The target is the CAAX prenyl protease 2/lysostaphin resistance protein A-like domain-containing protein from Aquifex, a member of a family of membrane-embedded proteases. No laboratory measurement stands behind anything here: the structures and the binding effects alike are computational predictions.

Target sequence: MYALLVISLYLQRFYNLSIIPQLILLSPLLFQDEKSLGFKNFKKGLTYGSLFLPFSVPYLLSAQCYALVLNQLGIALAEEIFFRGFLMQKFSNFTVSLMSTSAHLAYWANLNALLTFFPSLFFGWLYRKTDSVIAPAFAHFSANMFYFFFIERFPELGELLQRSLI

The site was mostly helical and mostly greasy. Leu51, Phe52, Pro54, Phe55, Val57, Pro58 and Leu61 formed one stretch, with Phe122, Trp125, Phe146, Phe149, Phe150, Leu157 and the loop residue Phe154 around it. Tyr48 added an aromatic ring with a polar end, and Lys43, Lys44, Lys129 and Arg153 supplied positive charge.

The starting binder was an 84-residue minibinder that met this site with two helices joined by a very acidic loop.

Starting binder: SKSFAEMSDDELERKLRQIEEDAKIFAAMRAALIRTLRAALQAYDDDDGDDDGDREKEDIVEMFRFLMKLPEILAYIHFTLMLQ

Folding the sequences together gives this model.
């Protein structure tokens, strides 16, 4: 499944594959039990995850289009299901974080993609801490929302982080 | 980016108003963090003398202490960058 994900993300550079990468991220739900993918410990998952939700506030108070917000929640959940729920059953947090970074680089080779390694380590740690996919999904969503607020306020930094390396 | 010395009076006023609005936004974020902490601790107050509940509250407070420092640091960095 990971090889297919990376290929689809790379092909998105040249073709409109629509939602195919997102479907691949969600594909473990077709052949694994939800509890094995981290849909458990909801009390602990929601409690720790909700501590991060306030970091979405700056974007929510400054944004005029909330469709992006819902889209980012869906993307964050799909990514954490695949990387934490699925891949961390067999691979270490360090290895999964390298795989996540490589997948981001395949989609868009920029400095932001390289830097995703460090949040990925944190999301994997949070997954191990809570034994729930909900916590890292909420933290991931909140970090994305704060990132979008920050680059709107500092567009020069946004340009630097998003500039193609190739 | 443009320094304060290069800005017209209208540009300067708009930038200062943006700094003021962003300070209110960061204050709202900090307030939400405090309310979320209270809700998180209350989720484990209803445990019937469970020692695991007390340990979870300690871990929650430690996480909150880390997260609470971020709004202060980010607000200072944001203010400093807006002044550039």

In its modelled complex, the binder's Ile25, Phe26, Met29 and Leu33 on helix 1 and Met63, Leu67, Leu70 and Leu74 on helix 2 covered the greasy surface. Its Asp22, Asp47, Glu56 and Asp59 formed salt bridges with the target's Arg153, Lys43, Lys44 and Lys129, respectively. Each step below was one substitution, judged against the incumbent, the best design up to that point.

The first step put valine in place of Ala43, near the end of helix 1, and computed binding stayed level, so the incumbent was kept. Ala43 had offered a backbone hydrogen bond to the target's Lys43. Valine instead rested its side chain against that lysine, and the hydrogen bond was no longer seen. One modest contact had probably been exchanged for another.

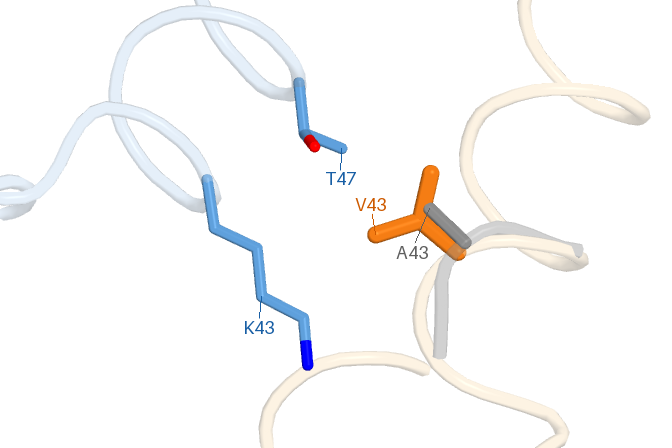
Valine in place of the binder's Ala43, near the target's Lys43 and Thr47, with the old side chain in gray, the new one in orange and the target's residues in blue. Each close-up shows one of several predicted models, with close polar atoms joined by dashes; only those that persist from model to model count as bonds in the text.

Next came phenylalanine in place of His78, late in helix 2. Computed binding did not move appreciably, and the incumbent stayed. His78 had sat against the target's Phe154; phenylalanine held no lasting contact, and the binder shifted in its pose. Leu81 and Met82 also left Phe154, while Met29 reached Val57 and Phe66 reached Phe122. These gains may have offset the losses.

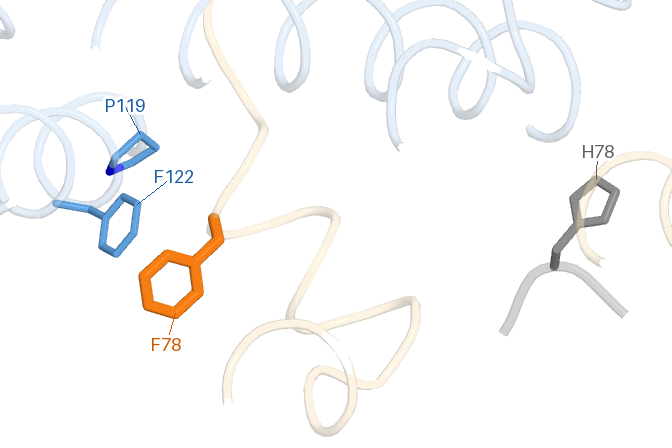
Phenylalanine in place of the binder's His78, with the old binder laid onto the new pose and the target's Pro119 and Phe122 drawn.

Lysine in place of Glu56, at the start of helix 2, left computed binding about where it was, and the design was not carried forward. Glu56 had paired with the target's Lys44 and hydrogen-bonded to Tyr48. Lysine, carrying the same charge as Lys44, lost the salt bridge and only grazed Tyr48. The binder's Asp59 picked up contact and a hydrogen bond with Tyr48, which may have compensated, although Met63 lost its contact with Trp125.

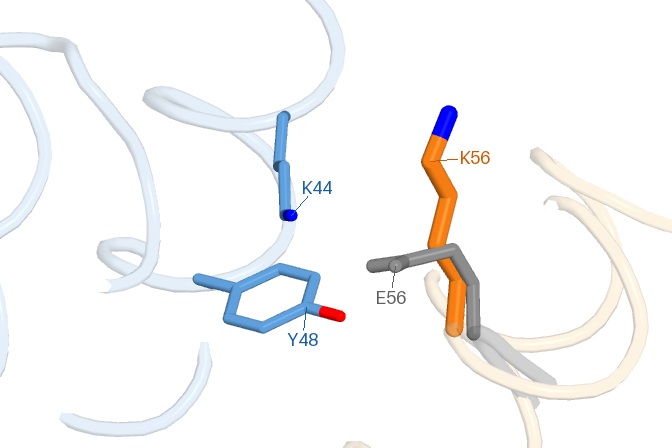
Lysine in place of the binder's Glu56, with the target's Lys44 and Tyr48.

The same position then took serine in place of Glu56, again with no real change in computed binding, and the incumbent remained. Serine lay against Tyr48 and made a backbone hydrogen bond to it, but was uncharged and could not pair with Lys44. The binder's Asp52 took over that salt bridge, and Asp59 again engaged Tyr48. Nearby acids probably made the loss of this one affordable.

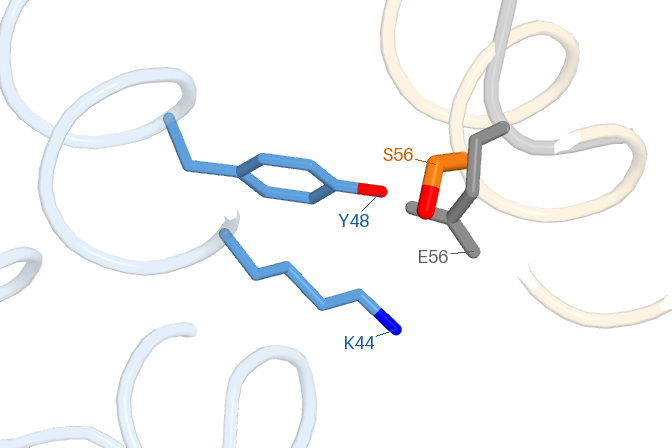
Serine in place of the binder's Glu56, with the target's Lys44 and Tyr48.

With isoleucine in place of Phe26, in the middle of helix 1, computed binding held steady, and the incumbent was retained. Phe26 had packed against the target's Phe146 and Phe149; the smaller isoleucine made only slight contact with those two and Pro58. Elsewhere, Ile25 gained Phe149, Met63 gained Phe122, and Ser1 formed a backbone hydrogen bond to Glu156, while Met82 left Phe154. The neighbors may have covered for the lost ring.

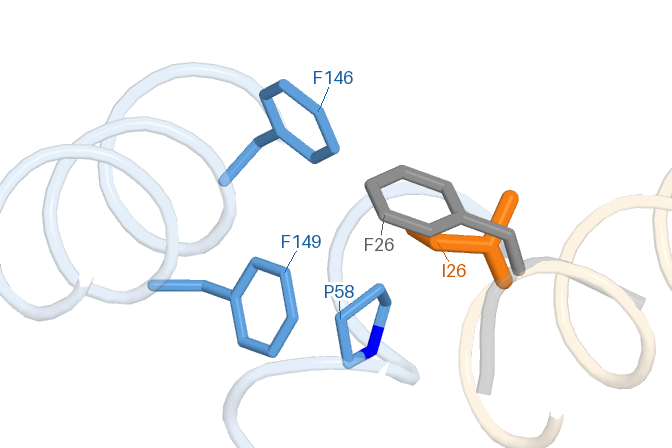
Isoleucine in place of the binder's Phe26, with the target's Pro58, Phe146 and Phe149.

Glutamate in place of Ile60, on helix 2, sent computed binding down sharply, and the substitution was dropped. Ile60 had packed against the target's Tyr48. With glutamate there, the prediction no longer settled on a dependable arrangement of the two proteins, so its individual contacts cannot be read. The likely reason is that a charged side chain had replaced a greasy one within the interface.

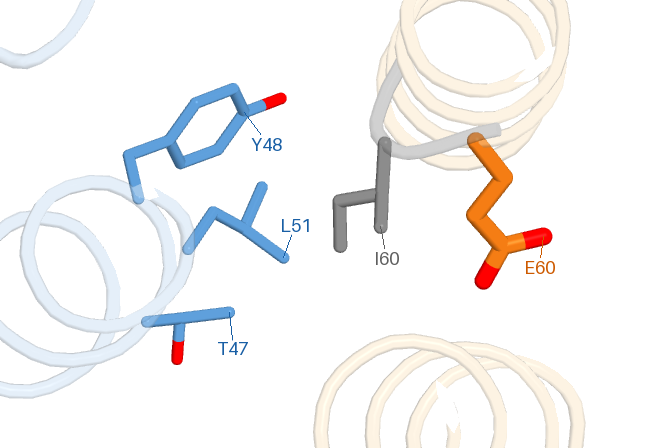
Glutamate in place of the binder's Ile60, laid onto the earlier design's pose, with the target's Thr47, Tyr48 and Leu51.

Serine in place of Thr36, on helix 1, produced no meaningful shift in computed binding, and the incumbent stood. Threonine had rested against the target's Ser50 and Leu51. Serine kept Leu51 and hydrogen-bonded through its side chain to the backbone of Ser50. The two are both small and carry a hydroxyl, which fits the even result.

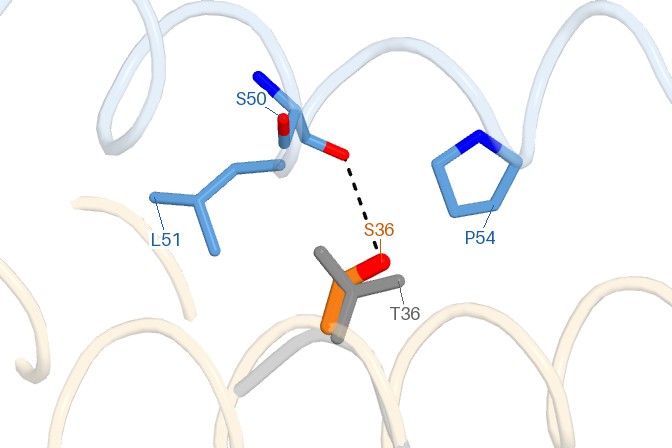
Serine in place of the binder's Thr36, with the target's Ser50, Leu51 and Pro54.

Leucine in place of Ala28, also on helix 1, left computed binding flat, and it was not adopted. Alanine had made only marginal contact with the target's Val57 and Leu61, and leucine did no better. Added bulk evidently bought no firmer contact here.

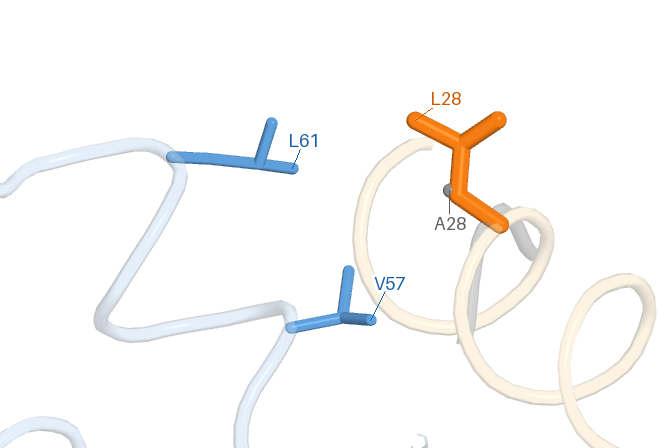
Leucine in place of the binder's Ala28, with the target's Val57 and Leu61.

Valine in place of Leu67, on helix 2, brought computed binding out roughly even, and the incumbent was unchanged. Leu67 had covered the target's Leu51, Phe52 and Phe55; the shorter valine kept the two phenylalanines but gave up Leu51. Ile77 gained contact with Phe150, which may have helped make up the difference.

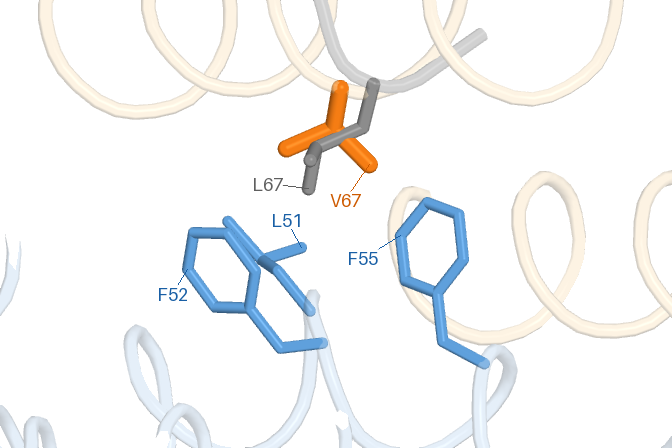
Valine in place of the binder's Leu67, with the target's Leu51, Phe52 and Phe55.

In the next step asparagine took the place of Leu37, on helix 1, and computed binding went up; this design became the new incumbent. Leucine had only skimmed the target's Leu51, and asparagine did the same, so a polar side chain probably cost little greasy contact. The visible gains lay elsewhere: Ile25 and His78 both met Phe149, and Leu74 met Phe55. Why a change at position 37 should bring them about is not clear from the contacts.

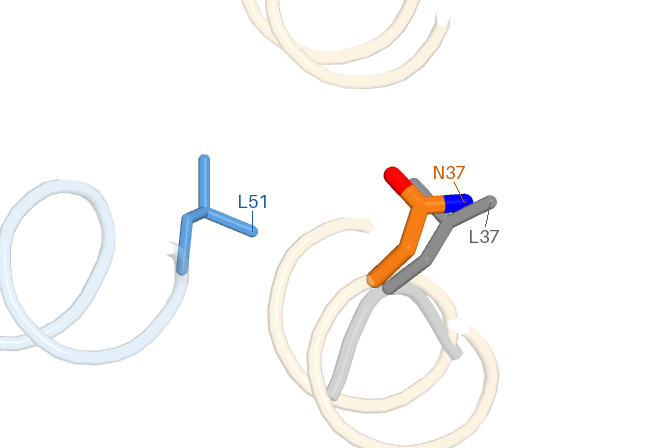
Asparagine in place of the binder's Leu37, with the target's Leu51.

Position 78 came up again, now on the asparagine-bearing incumbent, with valine in place of His78. Computed binding went down, and the incumbent was kept. His78 now lay against the target's Phe149, Arg153 and Phe154; valine touched Phe150 and Leu157 instead. Gln18 lost Arg153, Glu56 lost its packing on Lys44, and Leu74 lost Phe55, with only Met63 gaining, on Phe122. Valine's small, non-aromatic side chain may have been a poor substitute for a ring among these phenylalanines.

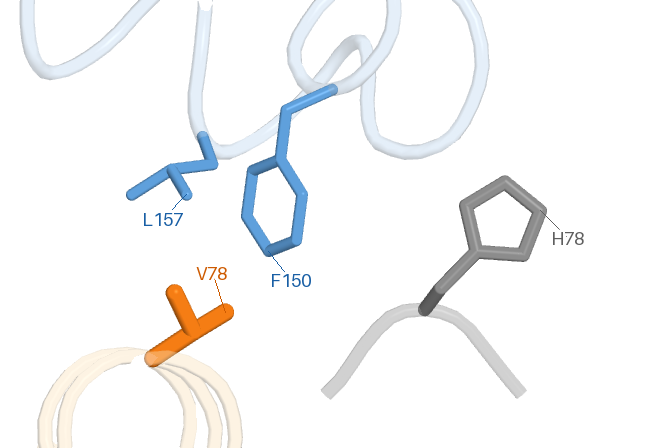
Valine in place of the binder's His78, with the old binder laid onto the new pose and the target's Phe150 and Leu157 drawn.

Leucine in place of Phe4, in the loop ahead of helix 1, also lowered computed binding, and it was set aside. Neither side chain held a lasting contact with the target. Leu74 lost Phe55 and His78 lost Phe149, but the contacts do not show how a residue so removed from the interface caused this.

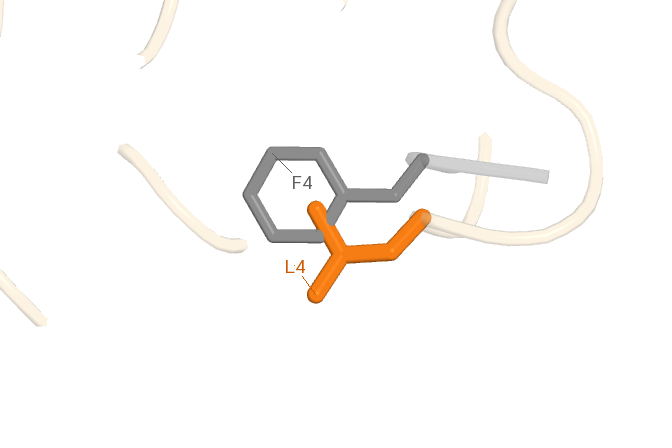
Leucine in place of the binder's Phe4, with no target residue close enough to be drawn.

Tyrosine in place of Pro71, within helix 2, raised computed binding, and the design carrying it, along with Asn37, became the incumbent. Proline had packed on the target's Phe55, whereas tyrosine scarcely met it, so direct contact does not explain the gain. Met29 gained Pro54 and Phe66 gained Phe122. Proline generally suits the middle of a helix poorly, so removing it may have helped the binder itself.

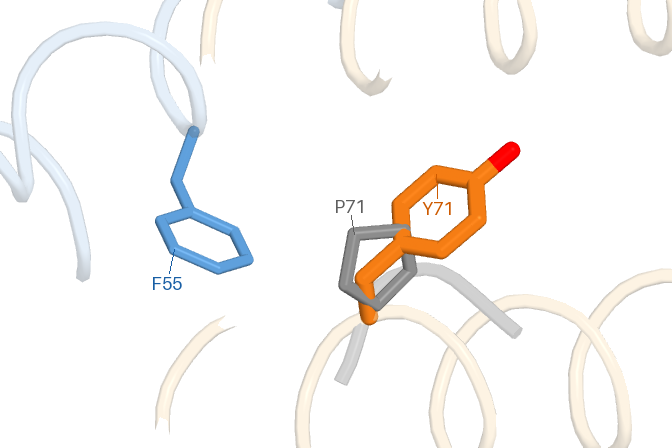
Tyrosine in place of the binder's Pro71, with the target's Phe55.

Position 26 was then revisited with tyrosine in place of Phe26, and computed binding was essentially unchanged; the incumbent held. Tyrosine kept the target's Phe149 but let go of Phe146, and Leu81 lost Leu157. Keeping an aromatic ring may have limited the cost of the added hydroxyl.

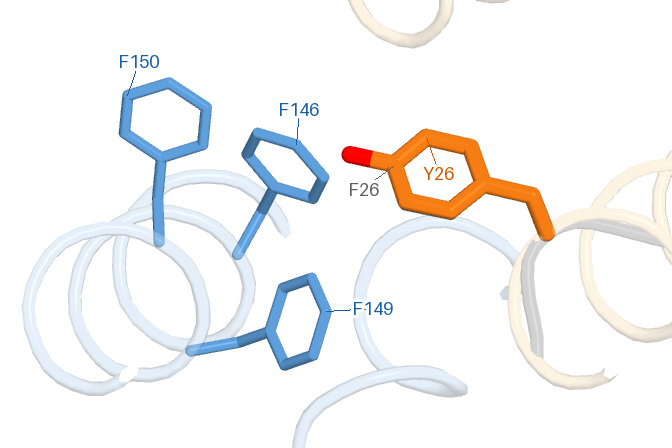
Tyrosine in place of the binder's Phe26, with the target's Phe146, Phe149 and Phe150.

Tyrosine in place of Gln18, toward the start of helix 1, made no clear difference to computed binding, and it was not taken up. Gln18 had packed on the target's Arg153, and tyrosine found no lasting partner. Asp59 gained contact with Tyr48. The contact with Arg153 was apparently dispensable, perhaps because Asp22 also engaged that arginine.

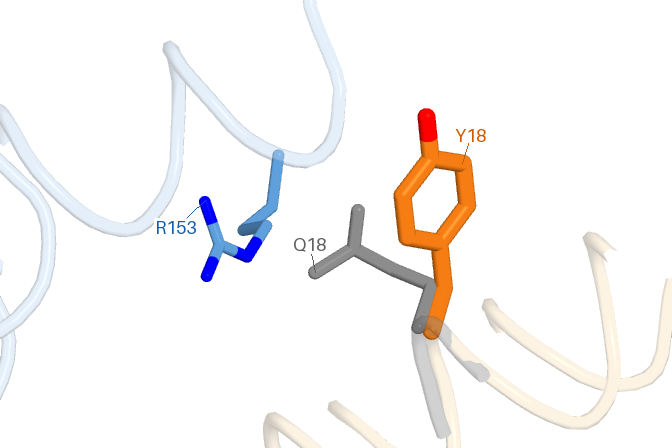
Tyrosine in place of the binder's Gln18, with the target's Arg153.

Threonine in place of Ala28 returned to another earlier position, and computed binding again stayed put, leaving the incumbent as it was. Threonine packed on the target's Val57 and Leu61, which alanine had only brushed. That firmer contact was probably too small to register.

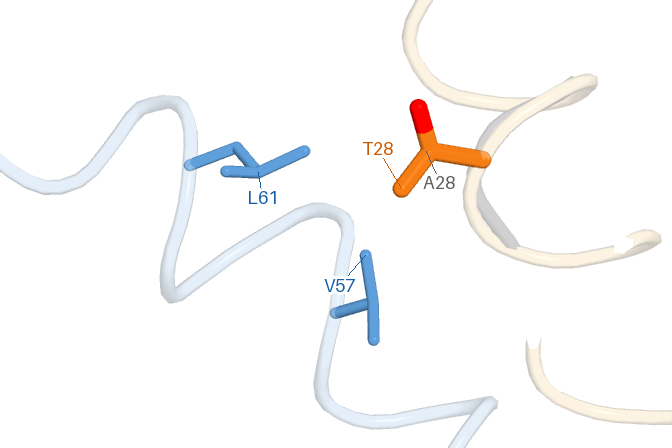
Threonine in place of the binder's Ala28, with the target's Val57 and Leu61.

The best design overall was therefore the starting binder with asparagine at position 37 and tyrosine at position 71. Its computed binding was far above the start, and its predicted interface was a confident one.

Final binder: SKSFAEMSDDELERKLRQIEEDAKIFAAMRAALIRTNRAALQAYDDDDGDDDGDREKEDIVEMFRFLMKLYEILAYIHFTLMLQ

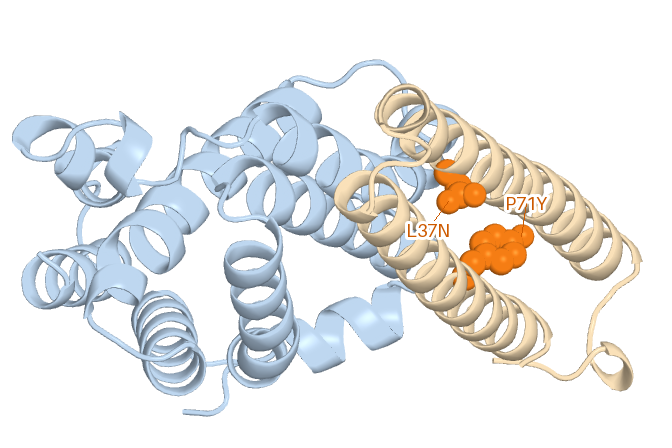
The whole final complex, with the target in pale blue, the binder in pale orange and the side chains that differ from the start, Asn37 and Tyr71, as orange spheres.

The predictions favor a binder that lays two largely greasy helix faces over this site. In the final model Ile25, Phe26, Met29 and Leu33 on helix 1, and Met63, Leu67, Leu70 and Leu74 on helix 2, covered the stretch from the target's Leu51 to Leu61 and the nearby Phe146 and Phe149. Most of these positions were never varied. Where they were, some latitude appeared: position 26 accepted isoleucine or tyrosine, and position 67 accepted valine.

Position 60, against Tyr48, called for a greasy side chain, and a negative charge there was the costliest substitution seen. At position 78, histidine is the safer choice near Phe149, Arg153 and Phe154. Valine was worse there, while phenylalanine was neutral, though tested on an earlier incumbent.

Acids suit the basic rim. Asp22, Asp47 and Asp59 faced Arg153, Lys43 and Lys129, but none was tested by substitution. Glu56, facing Lys44, could be replaced without a predicted loss, so no single salt bridge there should be assumed essential.

Positions 18, 28, 36 and 43 tolerated the changes tried and offered no predicted gain. Both improvements came where the new side chain hardly touched the target, at 37 and 71, and the loss at Phe4 came at a residue with no lasting contact at all. The predictions therefore favor looking beyond direct contacts, keeping Phe4, and keeping charge out of the greasy center.